Target, a DUF1508 domain-containing protein from Pseudomonas: MKAHYEIHESKNGEMRFQLKDPKGMVILSSTVYTSRASCGKGIESCREHSPFDRFYSRSETGEHSFSLRSSNNRIIGHGGKQATANDRDAVISAVKKYAPTAQIVNYSEEGEGKCKAT

Starting design, a minibinder of 82 residues: QRRRRRRLFRRIRRVLRRMRRIYRRYRRYFSPSSEQFLRNLERYMRLLEEATPEDQQEFDKFLQEHMEELMEEAQEAEEAAQ

Predicted structure:
């Protein structure tokens, strides 16, 4: 499976995206958006900013996480808590590697998506 | 530092012009990932102009990782068109 973005809609209409690596592991989770259009813009912002380390903020207090921000200092998304700083930095490296070119996968089902069979 | 930044920026711009020319001629042969990369390069160049030398060096590494794929696709496109 290729790295990809998934757009998820909650039952109250809140939208968010996740970036998944080729193993299907979530490496970045976005903020909440009020529309699919703004969520798509969030994905574009993620693609644009992800190659540049200066947009990542690393947290070491009790857990090792990070956030990714735009040049406007708005949060694009967060990396989950990791046991070590090395594991957190490996997730950042994966985001830098996959975010710029990952495609949005069009799923027809809630939760887990599947590729078109053909 | 400014001179290095302008030199890297010009090098990237030259590569982009070549890739866009090939893309326009053979667009059906590029993968969706390569198309997305090419669409974002204008935005990357704007961010690169404001970047620190460290960010420029990291971007150059990121670019090198994608250049091998882009060059393979361009080569395959040219071969398929013959």
């Amino acid at each position: 499976m290729k790295a990809h973005y998934e757009i998820h809609e909650s039952k109250n209409g809140e939208m968010r995206f996740q970036l998944k690596d080729p193993k299907g592991m979530v490496i970045l989770s976005s903020t909440v958006y009020t529309s699919r259009a703004s969520c798509g813009k969030g994905i574009e912002s993620c693609r644009e900013h992800s190659p540049f380390d200066r947009f990542y903020s690393r947290s070491e207090t009790g857990e090792h996480s990070f956030s990714l921000r735009s040049s406007n200092n708005r949060i694009i998304g967060h990396g989950g808590k990791q046991a070590t700083a090395n594991d957190r930095d490996a997730v950042i490296s994966a985001v830098k590697k996959y975010a710029p070119t990952a495609q949005i996968v069009n799923y027809s089902e809630e939760g887990e998506g599947k590729c078109k069979a053909t | 530092q400014r001179r290095r930044r302008r030199r890297l920026f010009r090098r990237i711009r030259r590569v982009l012009r070549r890739m866009r020319r090939i893309y326009r001629r053979y667009r059906r042969y590029f993968s969706p990932s390569s198309e997305q990369f090419l669409r974002n390069l204008e935005r990357y160049m704007r961010l690169l102009e404001e970047a620190t030398p460290e960010d420029q060096q990291e971007f150059d590494k990121f670019l090198q990782e994608h250049m091998e794929e882009l060059m393979e696709e361009a080569q395959e496109a040219e071969e398929a068109a013959q």

The binder met the target with its second and third helices. Central to the site was a nonpolar loop patch formed by target P51 and F52, flanked in sequence by the charged R47, E48, D53 and R54. Another stretch of the target supplied K96, P100, T101 and Q103. All structures and binding changes here were computed, not measured, and reflect how a predictive model rated each variant's interface. Each candidate carried one substitution in the template, meaning the best design up to that point.

## Candidate 1: F62W

Binder F62, in helix 3, lay against target P51 and P100. Enlarging it to tryptophan was predicted to be tolerated, without gain, and the template was kept. W62 held on to P100 and hydrogen-bonded to the backbone of target K97, but it left P51, and binder P32 parted from target Q103. The gains and losses may have cancelled out.

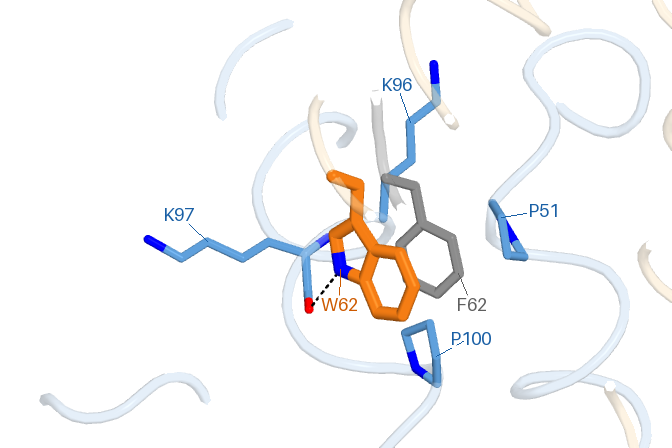
F62W beside target P51, K96, K97 and P100, with the old side chain gray, the new one orange and target residues blue. Each close-up shows one of several predicted models, with close polar atoms joined by dashes; the text counts only contacts that most of the models share.

## Candidate 2: Y44L

In helix 2, binder Y44 touched target E48, P51 and F52 and hydrogen-bonded to the backbone of target R47. Predicted affinity fell sharply with leucine, and the substitution was dropped. The model could not place this binder reliably, so its contacts could not be read. Leucine has neither the reach nor the hydroxyl of tyrosine, and either loss could have mattered.

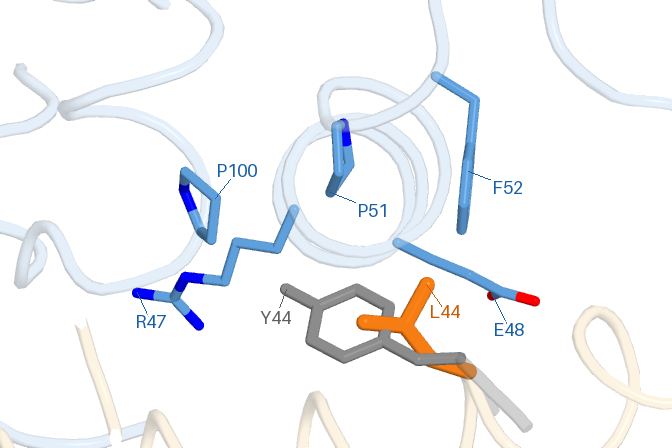
Y44L with target R47, E48, P51, F52 and P100.

## Candidate 3: H66S

Binder H66 rested on target T101 from helix 3. Serine left predicted binding about the same, and the template did not change. S66 had no lasting contact with the target, while binder N40 gained a hydrogen bond to the backbone of target P100. The histidine's contact was probably minor or easily compensated.

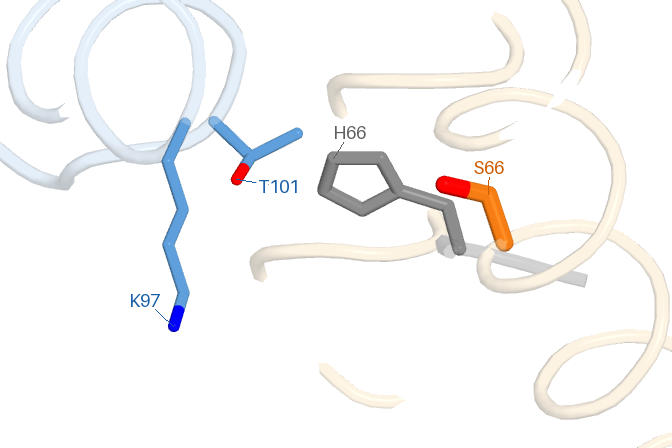
H66S near target K97 and T101.

## Candidate 4: L48A

Binder L48, in helix 2, leaned on the ring of target F52. Trimming it to alanine was predicted to strengthen binding greatly, and this candidate became the template. A48 still touched F52, and the contacts alone did not explain the gain. Leucine may have crowded the ring, and alanine's strong preference for helices may also have helped.

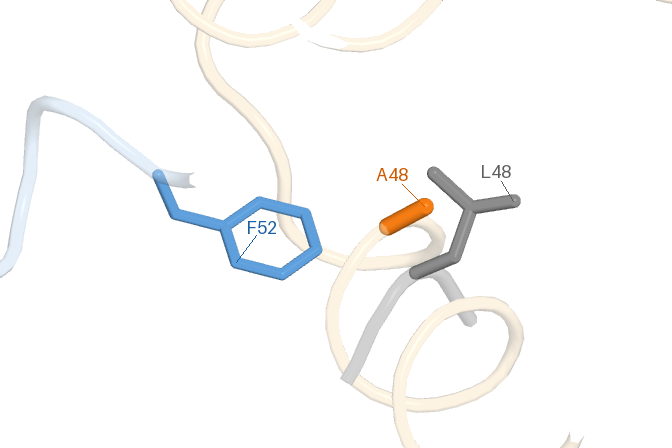
L48A next to target F52.

## Candidate 5: S33K

In the new template, binder S33 of helix 2 sat against target T101. Predicted affinity held steady with lysine, which was not carried forward. K33 also touched T101 and formed no salt bridge, while binder D55 stopped packing against target D53. The position apparently had room for a long side chain but drew no benefit from a positive charge.

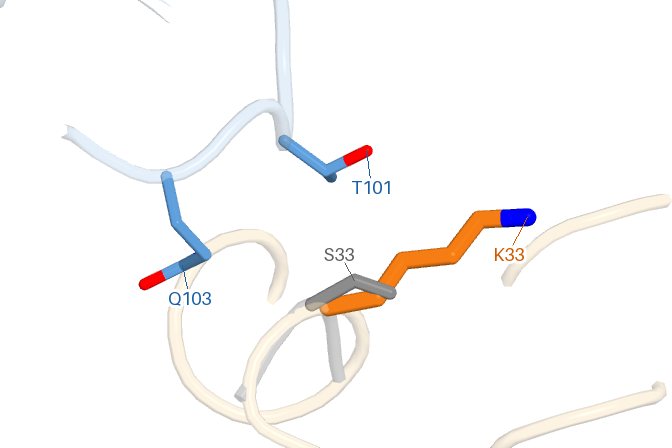
S33K with target T101 and Q103.

## Candidate 6: E50Q

Binder E50, in helix 2, formed a salt bridge with target R54. Glutamine, similar in shape but uncharged, was predicted to be neutral for binding, so E50 stayed. Q50 only grazed R54. The bridge probably added little, as is common when water competes for both charged groups.

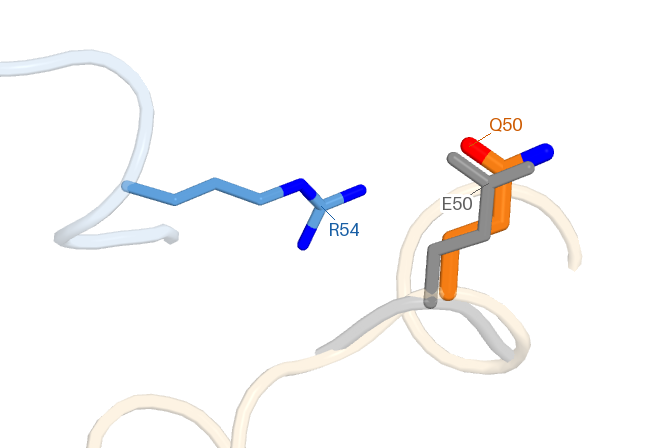
E50Q beside target R54.

## Candidate 7: Q36W

From helix 2, binder Q36 hydrogen-bonded to target R47 and lay against both R47 and T101 of the target. Tryptophan was predicted to be severely damaging and was discarded. No trustworthy arrangement of the complex emerged. A plausible reading is that the rigid, bulky ring could neither fit this space nor reproduce the amide's hydrogen bond.

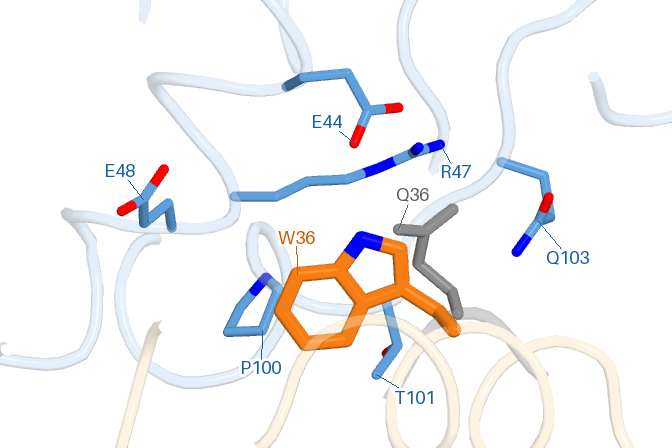
Q36W among target E44, R47, E48, P100, T101 and Q103.

## Candidate 8: S33E

Binder S33, still resting on target T101, was this time replaced by glutamate. Predicted affinity rose, and S33E joined L48A in the template. E33 formed a salt bridge with target K2 and touched target T101 and Q103, while binder F37 took over from binder Q36 in contacting T101. Since the long, positive lysine had brought nothing here, pairing a negative charge with K2 was the likely source of the gain.

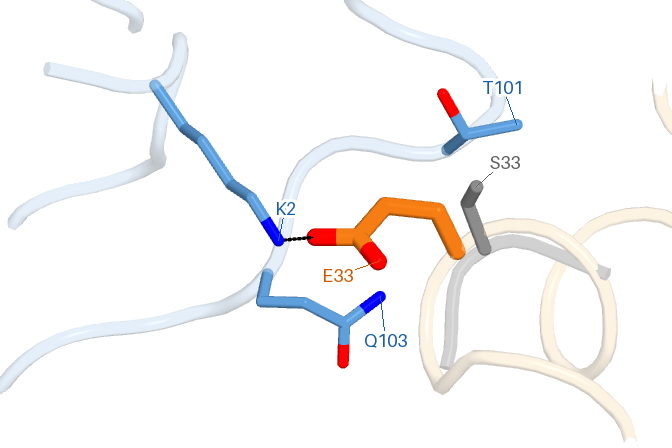
S33E with target K2, T101 and Q103.

## Candidate 9: Q36N

Binder Q36 now engaged only target R47, through packing and a hydrogen bond. Asparagine, the same amide on a chain one carbon shorter, was predicted to weaken binding greatly and was not kept. N36 merely brushed R47 and the target stretch from P100 to Q103. Binder R39 gained a salt bridge with target E44 but also came near the positive R47. Together with the tryptophan result, this suggested that the position needed a slim hydrogen-bonding group with glutamine's reach.

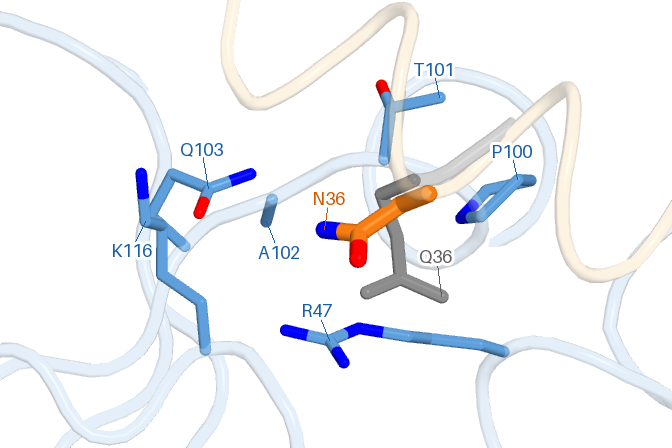
Q36N with target R47, P100, T101, A102, Q103 and K116.

## Candidate 10: N40H

Binder N40, in helix 2, made only glancing contact with target R47 and E48. With histidine there, predicted affinity fell, and the template stood. H40 packed against and hydrogen-bonded to target E44 and E48, but binder Y44, F59 and F37 lost their contacts with target F52, P51 and T101, respectively. The larger residue may have shifted the binder, gaining polar contacts at the expense of more valuable aromatic packing.

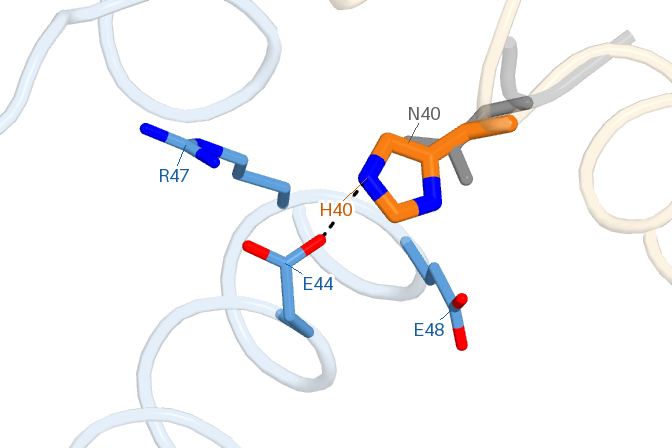
N40H facing target E44, R47 and E48.

## Candidate 11: D55E

Binder D55, in helix 3, touched target F52 and D53, hydrogen-bonded to the target backbone at D53 and R54, and formed a salt bridge with R54. Lengthening it to glutamate was predicted to be tolerated but no better, so D55 remained. E55 kept the hydrogen bonds and the bridge, with its packing moved to R54. The carboxylate seemed to matter more than the length of the chain carrying it.

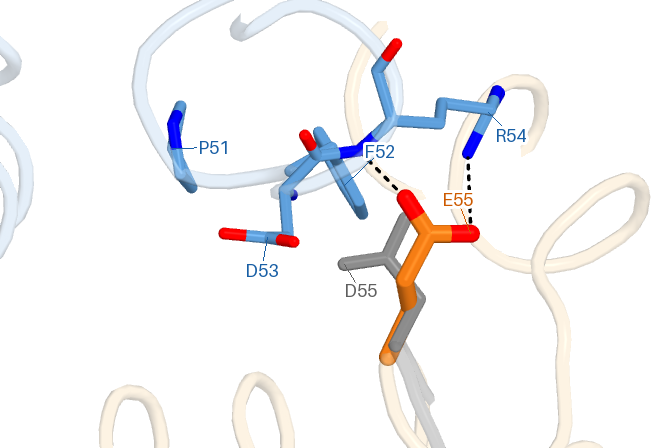
D55E alongside target P51, F52, D53 and R54.

## Candidate 12: Y44M

Binder Y44, which bonded to the backbone of target R47 and covered target E48, P51 and F52, was changed to methionine. A large drop in predicted affinity followed, and tyrosine was retained. M44 reached the same three packing partners but lacked the hydrogen bond, and binder F59 and F62 both came away from P51. With leucine also faring badly, nonpolar bulk appeared insufficient here. Neither candidate separated the value of the ring from that of its hydroxyl.

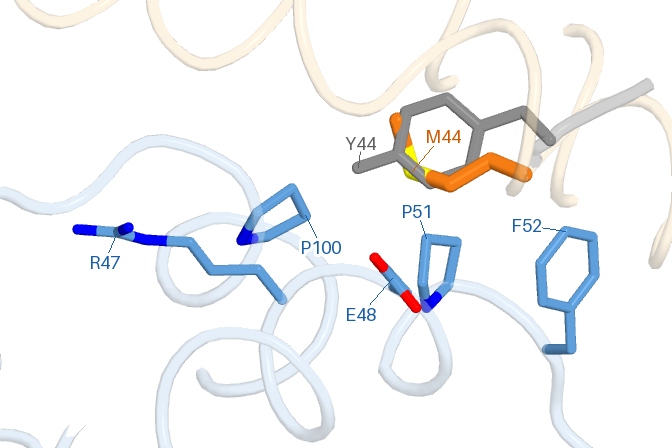
Y44M with target R47, E48, P51, F52 and P100.

## Candidate 13: E33Q

Binder E33 paired with target K2 and lay against target T101 and Q103. Glutamine was predicted to weaken binding, leaving E33 in place. Of those partners Q33 kept only T101. Because the two side chains are nearly the same size, this comparison supported the inference that glutamate helped through its charge.

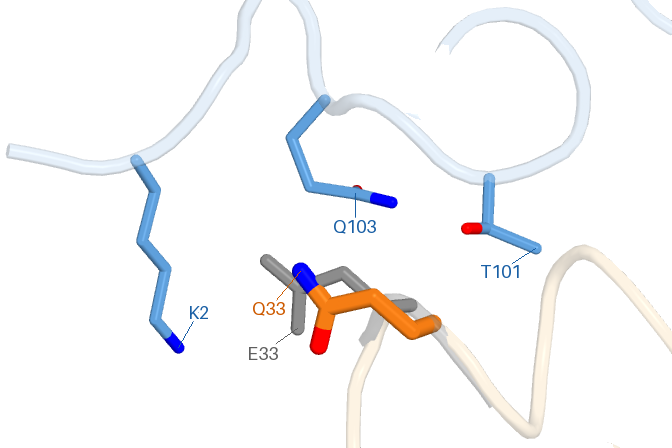
E33Q near target K2, T101 and Q103.

## Candidate 14: F37L

The ring of binder F37, in helix 2, sat on target T101. Leucine was predicted to be damaging and was set aside. L37 scarcely reached T101, and in helix 3 binder E58 and F62 lost packing against target K96 and P51, respectively. The larger ring may have both covered T101 and helped to position the neighbouring helix.

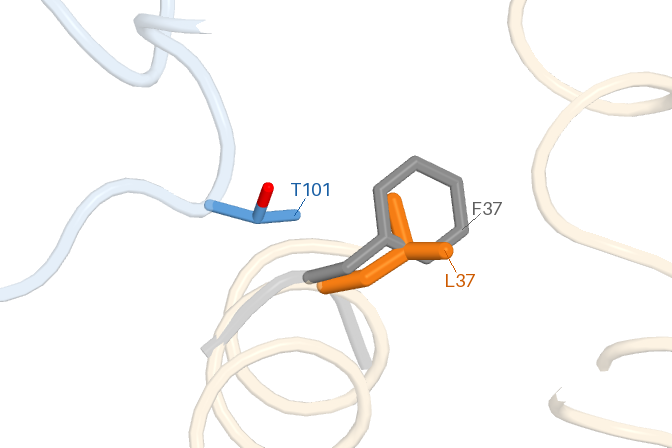
F37L beside target T101.

## Candidate 15: K61E

Binder K61, in helix 3, had no consistent contact with the target. Reversing its charge with glutamate lowered predicted affinity, so lysine stayed. E61 found no regular partner either, and its own contacts could not explain the result. Among several shifts elsewhere, binder F37 left target T101 and binder F59 left target P51. Another negative charge in an already acidic helix might have disturbed the interface indirectly.

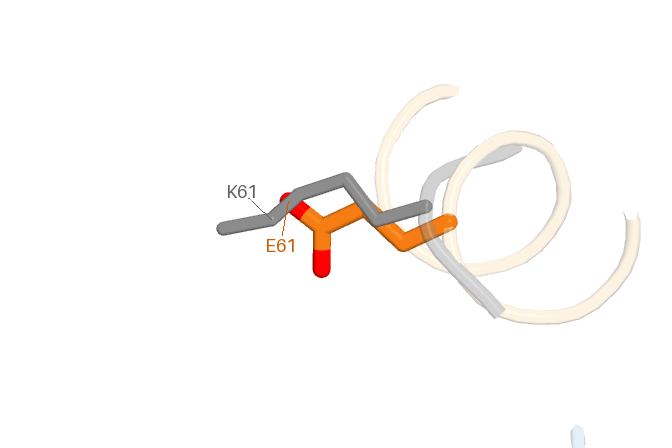
K61E, with no target residue close enough to be drawn.

## Candidate 16: R43Y

Binder R43, in helix 2, lay along target E48 and formed a salt bridge with it. Binding was predicted to weaken with tyrosine, and the template was unchanged. Y43 still touched E48 but could not pair with its charge, and binder F37 and F59 again lost target T101 and P51. Packing alone was probably a poor substitute for the ion pair.

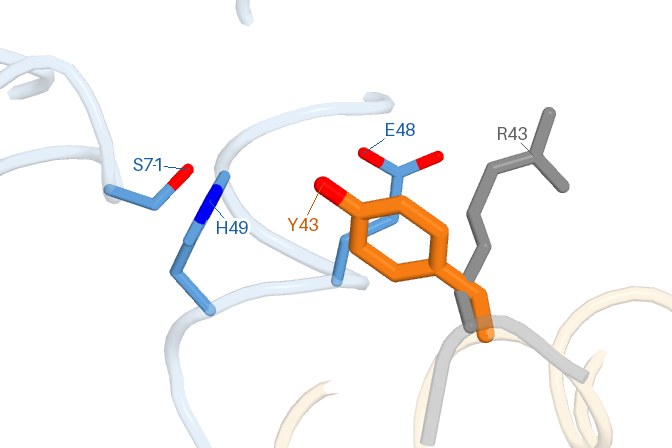
R43Y with target E48, H49 and S71.

## The final design and what the target wants

The best design overall was candidate 8, which carried L48A and S33E and was predicted to bind far more strongly than the starting design. Its interface was modelled with confidence.

Final sequence: QRRRRRRLFRRIRRVLRRMRRIYRRYRRYFSPESEQFLRNLERYMRLAEEATPEDQQEFDKFLQEHMEELMEEAQEAEEAAQ

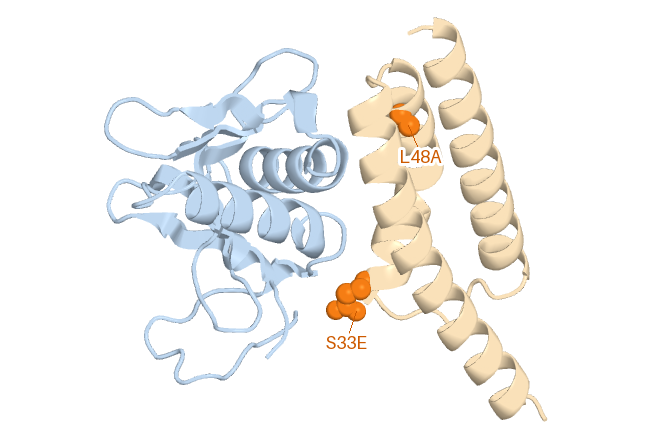
The whole final complex, with the target pale blue, the binder pale orange and the side chains from S33E and L48A as orange spheres.

The predictions favored a binder that surrounds target P51 and F52 with well-fitted nonpolar groups: tyrosine at binder position 44, which also bonds to the target backbone, and a small alanine at 48. Binder L47, F59 and F62 completed this patch, although only F62 was varied, and it accepted tryptophan. Against target T101, phenylalanine was preferred to leucine at binder position 37.

Around that core, the predictions favored polar binder residues matched to their partners: glutamine at 36 for target R47, glutamate at 33 for target K2, and arginine at 43 for target E48. Either acidic residue served at 55 beside target R54, and positions 50 and 66 tolerated the substitutions tried.

The binder changes to avoid, by these predictions, were above all leucine or methionine at 44 and a shorter or much bulkier residue at 36, along with a return to leucine at 48. Removing the charge at 33 or 43, placing histidine at 40 and reversing the charge at 61 were also disfavored. Added contacts did not by themselves raise predicted affinity, particularly when packing on target P51 and F52 was lost in exchange.